# Fitting a minibinder to a DUF3718 protein

The starting design is an 88-residue helical minibinder that rests its third and fourth helices against a DUF3718 domain-containing protein from Thalassotalea.

Target: MKTLLLTLSLTTTGFLTLLTNHVQATPMDSYLEKSLIAVCKSTMKGNLLNFSRTLKYYHLTDKTIANGLVCNGSEVTEFARKHGAYKIANRLDKHLHSSTSITDIAAVNKMSITFKE

Starting binder: SEREEILEEFEKIFDKAEENIEEYLDNGKAEEALMELIKLMRKLLADDEGDQEVLDKYAKEVESGKLSDKQKKSIAENLYEVYEDIKQ

The two are predicted to dock like this:
């Protein structure tokens, strides 16, 4: 009952509409790629507040990241664990396979990025 | 424990501000509440230098007196999300 300030992240849906058709070969937008690389890098660092600030800066949600992001070949939650970022991994685990209808497509459409660690 | 007391105080301050959000924003109380929440979060994240740097930036922004209502709410939400993650 103390969540009046937390209601808003469920409304961000426009990102995935362009990914519907035969999208595996479609080049990722450069701004999106930059933002996802920043998220992967912040995940490696393992600082919760820095991670949260990174997501808000790029207007990304935990749900989208947890269910859709692949960093250097690993799903982001696994990537966090590989780097000892257990607080980040635990946070992302809470959003895995969320059943809300507006975000149910995240498990099917992965956003894979590669960068130099 | 001291950690549990800090967590309880954080929730108490946050809940009071949320319940009275219009008054807090209209009367300059939101900045005061944010500074207290930042102070508690410094204690909860004391061993994390990267997070201390973010808290320092938030404190400077709040102290500037130049934040919009939306920006103040954004800082509060970020602090609360982290509070929820470390409470578990």
């Amino acid at each position: 009952m103390k969540t009046l300030l937390l209601t808003l992240s469920l409304t961000t849906t426009g990102f995935l509409t362009l990914l519907t058709n035969h999208v595996q070969a479609t080049p990722m937008d450069s701004y999106l790629e930059k933002s996802l690389i920043a998220v992967c890098k912040s995940t490696m660092k393992g600082n919760l507040l820095n991670f949260s600030r990174t997501l808000k800066y790029y207007h990304l949600t935990d749900k989208t990241i947890a269910n859709g992001l692949v960093c250097n070949g690993s799903e982001v939650t696994e990537f966090a664990r590989k780097h000892g970022a257990y607080k980040i991994a635990n946070r992302l685990d809470k959003h895995l396979h969320s059943s809300t209808s507006i975000t149910d497509i995240a498990a099917v459409n992965k956003m894979s990025i590669t960068f130099k660690e | 424990s001291e950690r549990e007391e800090i967590l309880e105080e954080f929730e108490k301050i946050f809940d009071k501000a949320e319940e009275n959000i219009e008054e807090y924003l209209d009367n300059g109380k939101a900045e005061e509440a944010l500074m207290e929440l930042i102070k508690l979060m410094r204690k909860l994240l004391a061993d994390d230098e990267g997070d201390q740097e973010v808290l320092d930036k938030y404190a400077k922004e709040v102290e500037s007196g130049k934040l919009s209502d939306k920006q103040k709410k954004s800082i509060a939400e970020n602090l609360y999300e982290v509070y929820e993650d470390i409470k578990q």

The binder's V54, L55, Y58 and V82 gather around target L49, while its D51 hydrogen-bonds to the nearby backbone. Binder E61, E81 and D85 form salt bridges with the target's basic side chains.

All structures and binding effects here are computed, and confirming them would take experiments. Each mutant is compared with the template, the best design so far. Swaps always refer to the binder.

## The acidic contacts

Problem: What do F14W and E81L do together? F14 has no steady target contact, and E81 forms salt bridges with target K56 and R91.

Solution: Predicted affinity is lower, and no reliable pose emerges. Leucine cannot form those bridges, though the bulky tryptophan could also be responsible.

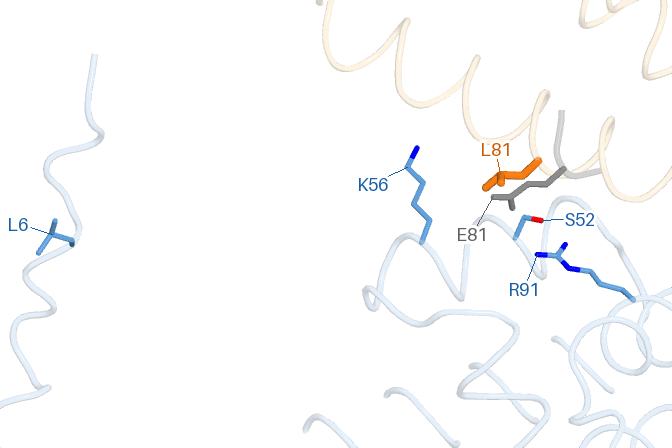
E81L near target S52, K56 and R91, with the old side chain gray, the new one orange and target residues blue. These views use one predicted model apiece and draw its polar contacts as dashes; the text goes by what most predictions agree on, which may be fewer bonds.

Problem: How does D51W fare? D51 lies against target N47 and L49 and hydrogen-bonds to the backbone of L48, L49 and N50.

Solution: Computed binding goes down, and the pose is uncertain. Tryptophan probably cannot replace a small carboxylate that accepts hydrogen bonds from the backbone.

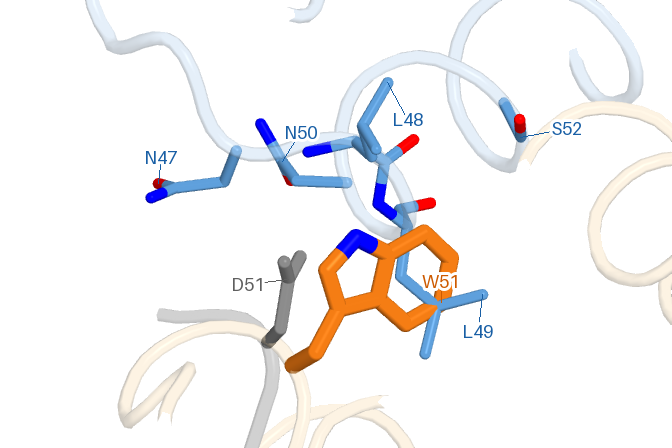
D51W laid onto the earlier pose, beside target N47, L48, L49 and N50.

Problem: What about E8A with E81D? E8 makes no steady target contact, while E81 pairs with target K56 and R91.

Solution: Predicted affinity is far higher, and both swaps enter the template. D81 keeps the R91 bridge, lies against K56 and hydrogen-bonds to target S52, despite nearing the like-charged target D62. A8 stays off the interface. The shorter acid may fit better, but neither swap is tested alone.

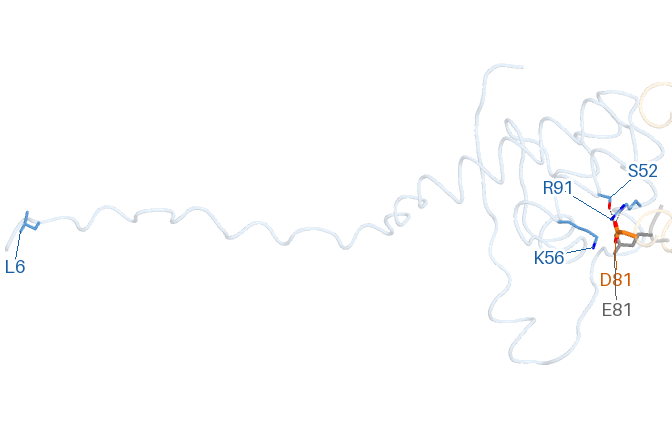
E81D with target S52, K56 and R91.

Problem: What follows from D81T plus Q88M? D81 engages target S52, K56 and R91, and Q88 grazes target K94.

Solution: The mutant is much less likely to bind, by the model. T81 only brushes S52 and R91, and M88 remains marginal. Losing the acid is the likelier cause.

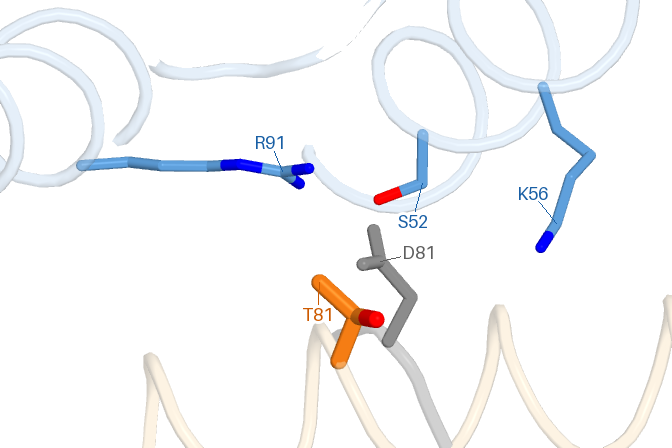
D81T with target S52, K56 and R91.

## The hydrophobic patch and its borders

Problem: What happens with L45H? This helix 2 leucine rests on target L49.

Solution: The swap is expected to reduce affinity sharply. H45 leaves L49 and only skims target L48 and K87, suggesting that a polar ring is a poor substitute in this greasy contact.

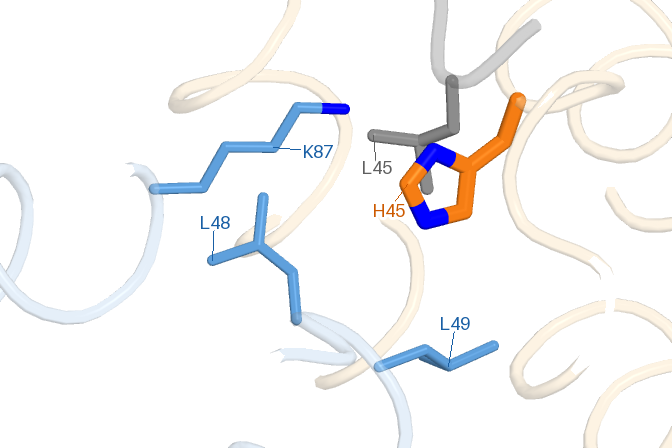
L45H with target L48, L49 and K87.

Problem: Does E77Y matter? E77 has only a faint contact with target K56.

Solution: Computed binding holds about level, and the template stays. Y77 is just as marginal, so its ring apparently finds little to cover.

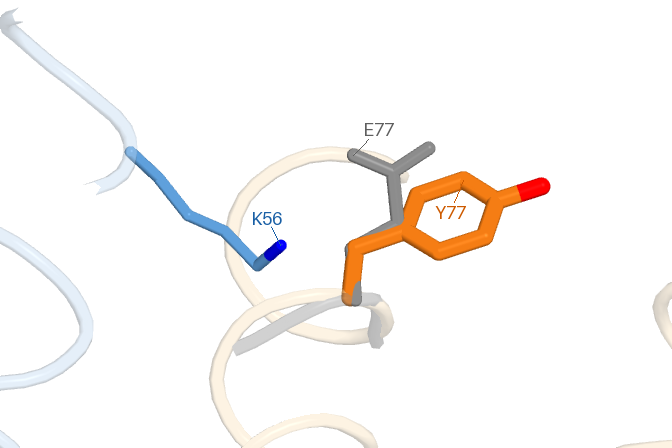
E77Y beside target K56.

Problem: How do D48L and Y58Q perform? Binder D48 sits against target N47, and Y58 grazes target R53.

Solution: The pair scores far below the template in the model. The new leucine lies against target K87, while Q58 still hardly reaches R53. Removing an acid near a basic surface could hurt, as could losing the aromatic ring; the effects cannot be separated.

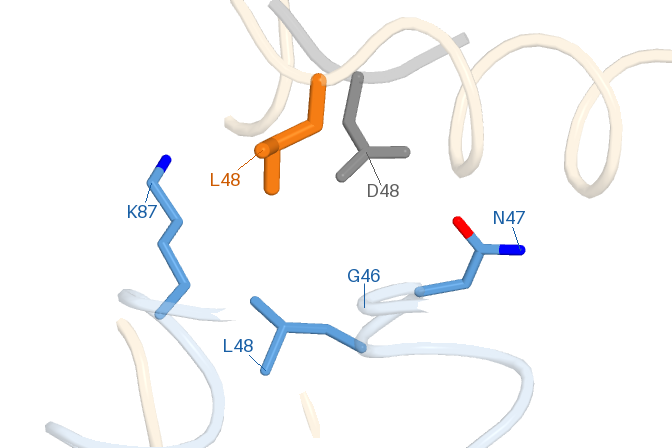
D48L with target G46, N47, L48 and K87.

Problem: What is the effect of G50A with L79E? G50 lightly touches target N47, and L79 lightly touches target L49.

Solution: Predicted affinity is much lower, with no dependable pose. A charge beside the hydrophobic patch may be costly, or alanine may crowd a tight spot.

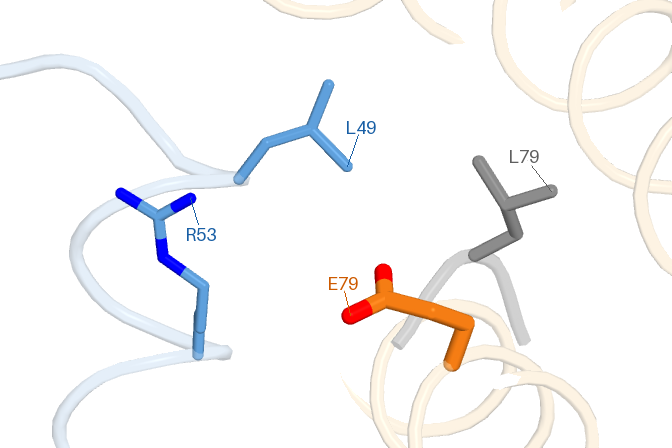
L79E laid onto the earlier pose, near target L49 and R53.

## Along helix 4

Problem: What does D81T do alone? D81 hydrogen-bonds to target S52, leans on K56 and forms a salt bridge with R91.

Solution: Computed binding goes down steeply, so the earlier drop needs no help from Q88M. T81 makes only glancing contact with S52 and R91. As with leucine, the missing negative charge is a plausible cause.

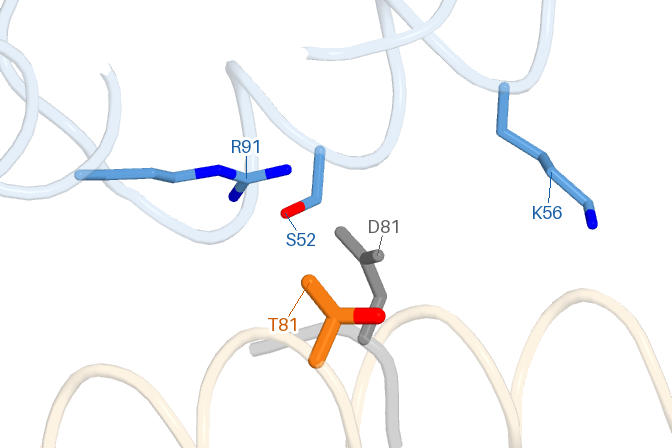
The lone D81T swap with target S52, K56 and R91.

Problem: How does E77Q compare? E77 just reaches target K56.

Solution: This mutant is less likely to bind, by the model. Q77 rests on K56 and binder D81 gains a bridge to it, but D81 loses its S52 hydrogen bond and binder D47 its bridge to target K87. Lost charge alone is a weak explanation, since neutral tyrosine is tolerated here.

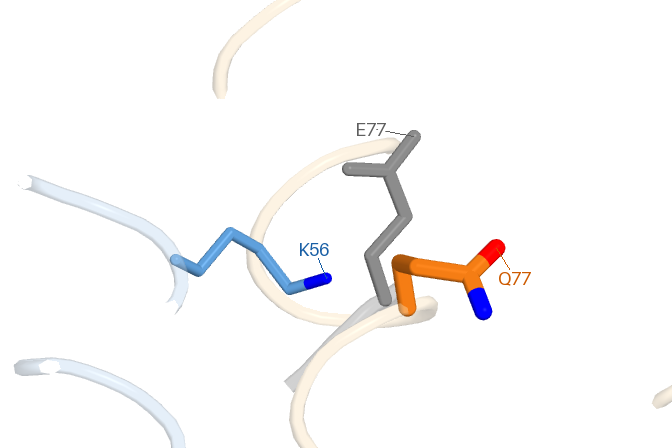
E77Q beside target K56.

Problem: What comes of N78V? N78 hydrogen-bonds to target S52 and the backbone of L49 and R53, and lies against R53.

Solution: The swap is expected to enhance affinity, and it joins the template. V78 keeps only the packing on R53. The contacts do not explain the gain, though a nonpolar side chain may be cheaper to bury here.

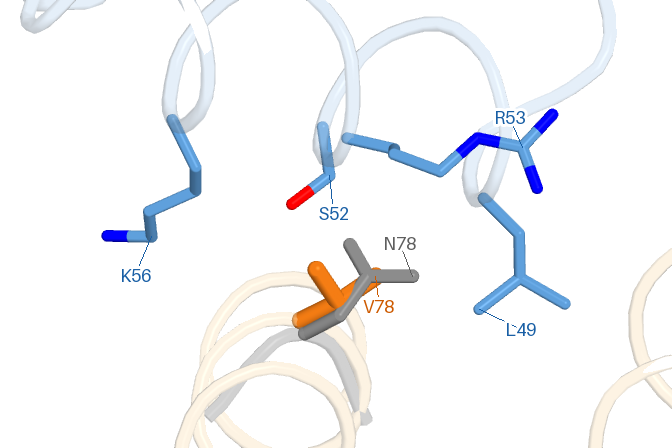
N78V with target L49, S52, R53 and K56.

## The rim and beyond

Problem: Does A30L make a difference? A30, in helix 2, has no steady target contact.

Solution: Predicted affinity is essentially unchanged, so A30 stays. The leucine also sits away from the target, which likely explains why.

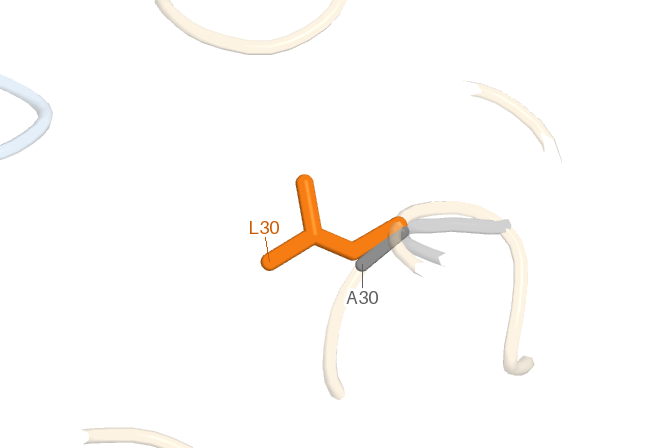
A30L with the old binder laid onto the new pose, and no target residue close enough to draw.

Problem: What does reversing a charge with K57E do? K57 sits near the like-charged target R53.

Solution: Computed binding hardly moves, and the swap is not kept. E57 forms a salt bridge with R53, but binder D81 loses contact with target S52 and K56. These changes may offset each other.

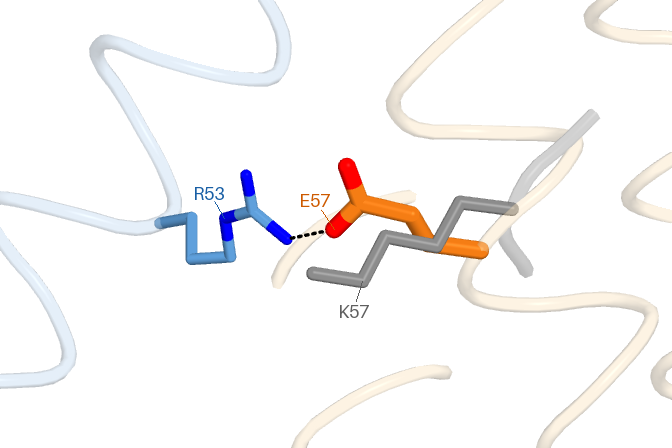
K57E beside target R53.

Problem: What about shortening the acid with E77D? In this template, E77 rests on target K56.

Solution: The model scores it about level with the template, which stands. D77 keeps the same charge and contact, so length seems unimportant.

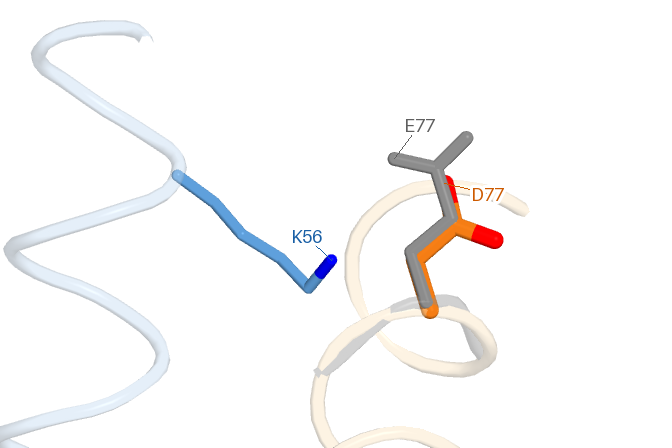
E77D beside target K56.

Problem: How do K57E and D85E combine? K57 neighbors target R53. D85 lies against target R91 and holds K94 through a salt bridge and a backbone hydrogen bond.

Solution: Predicted affinity is about the same, and neither swap is kept. E57 again bridges to R53. E85 retains the R91 contact and K94 bridge and reaches target L48, but loses the hydrogen bond. Either acid appears to serve.

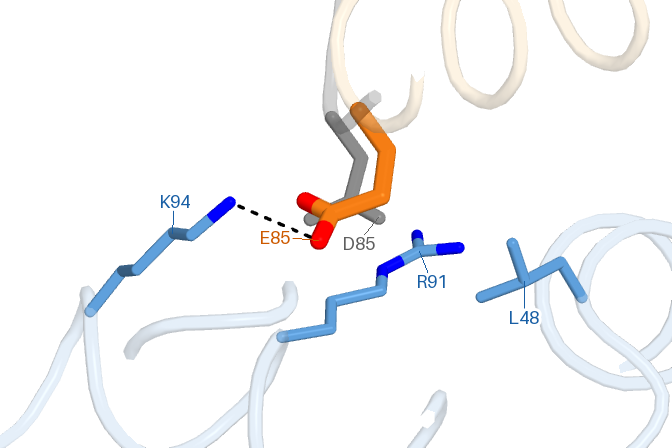
D85E with target L48, R91 and K94.

Problem: What does Q88N change? The terminal Q88 leans on target K94.

Solution: Computed binding stays put, as does the template. The shorter N88 only grazes K94, suggesting that this contact contributes little.

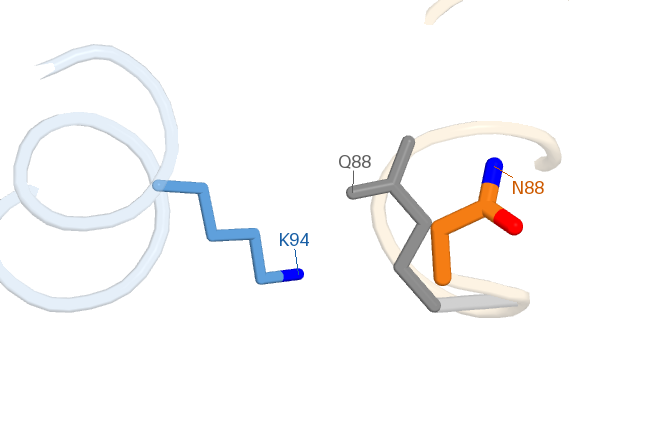
Q88N beside target K94.

## The resulting complex

The best design carries E8A, E81D and N78V. Its modelled interface is confident, and its predicted affinity is far higher than at the start.

Final binder: SEREEILAEFEKIFDKAEENIEEYLDNGKAEEALMELIKLMRKLLADDEGDQEVLDKYAKEVESGKLSDKQKKSIAEVLYDVYEDIKQ

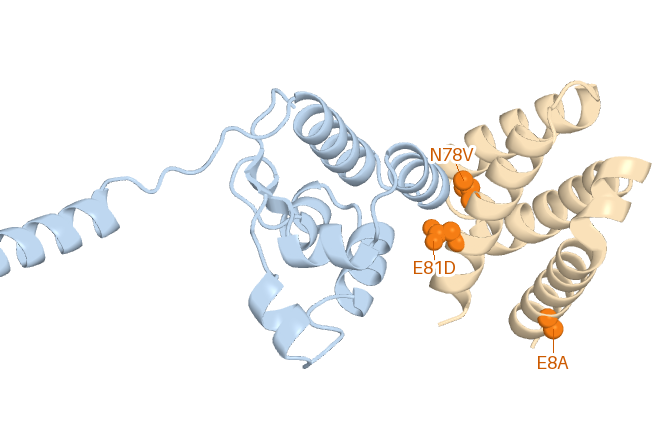
The final complex, with the target pale blue, the binder pale orange and side chains that differ from the start as orange spheres.

## What this target wants

The predictions favor a hydrophobic center bordered by acids. Binder L45, V54, L55 and V82 cover target L49, and valine is preferred to asparagine at binder position 78, against target R53. Binder D51 supplies a small hydrogen-bond acceptor for the target backbone. Position 81 favors an acid, aspartate in the best design, facing target S52, K56 and R91. At 85, either acid can pair with target K94.

The model argues against tryptophan at binder position 51, histidine at 45, threonine at 81 and glutamine at 77. F14W with E81L, D48L with Y58Q, and G50A with L79E are disfavored as pairs. The swaps tried at 30, 57 and 88 offer no clear predicted gain, even when they add a salt bridge.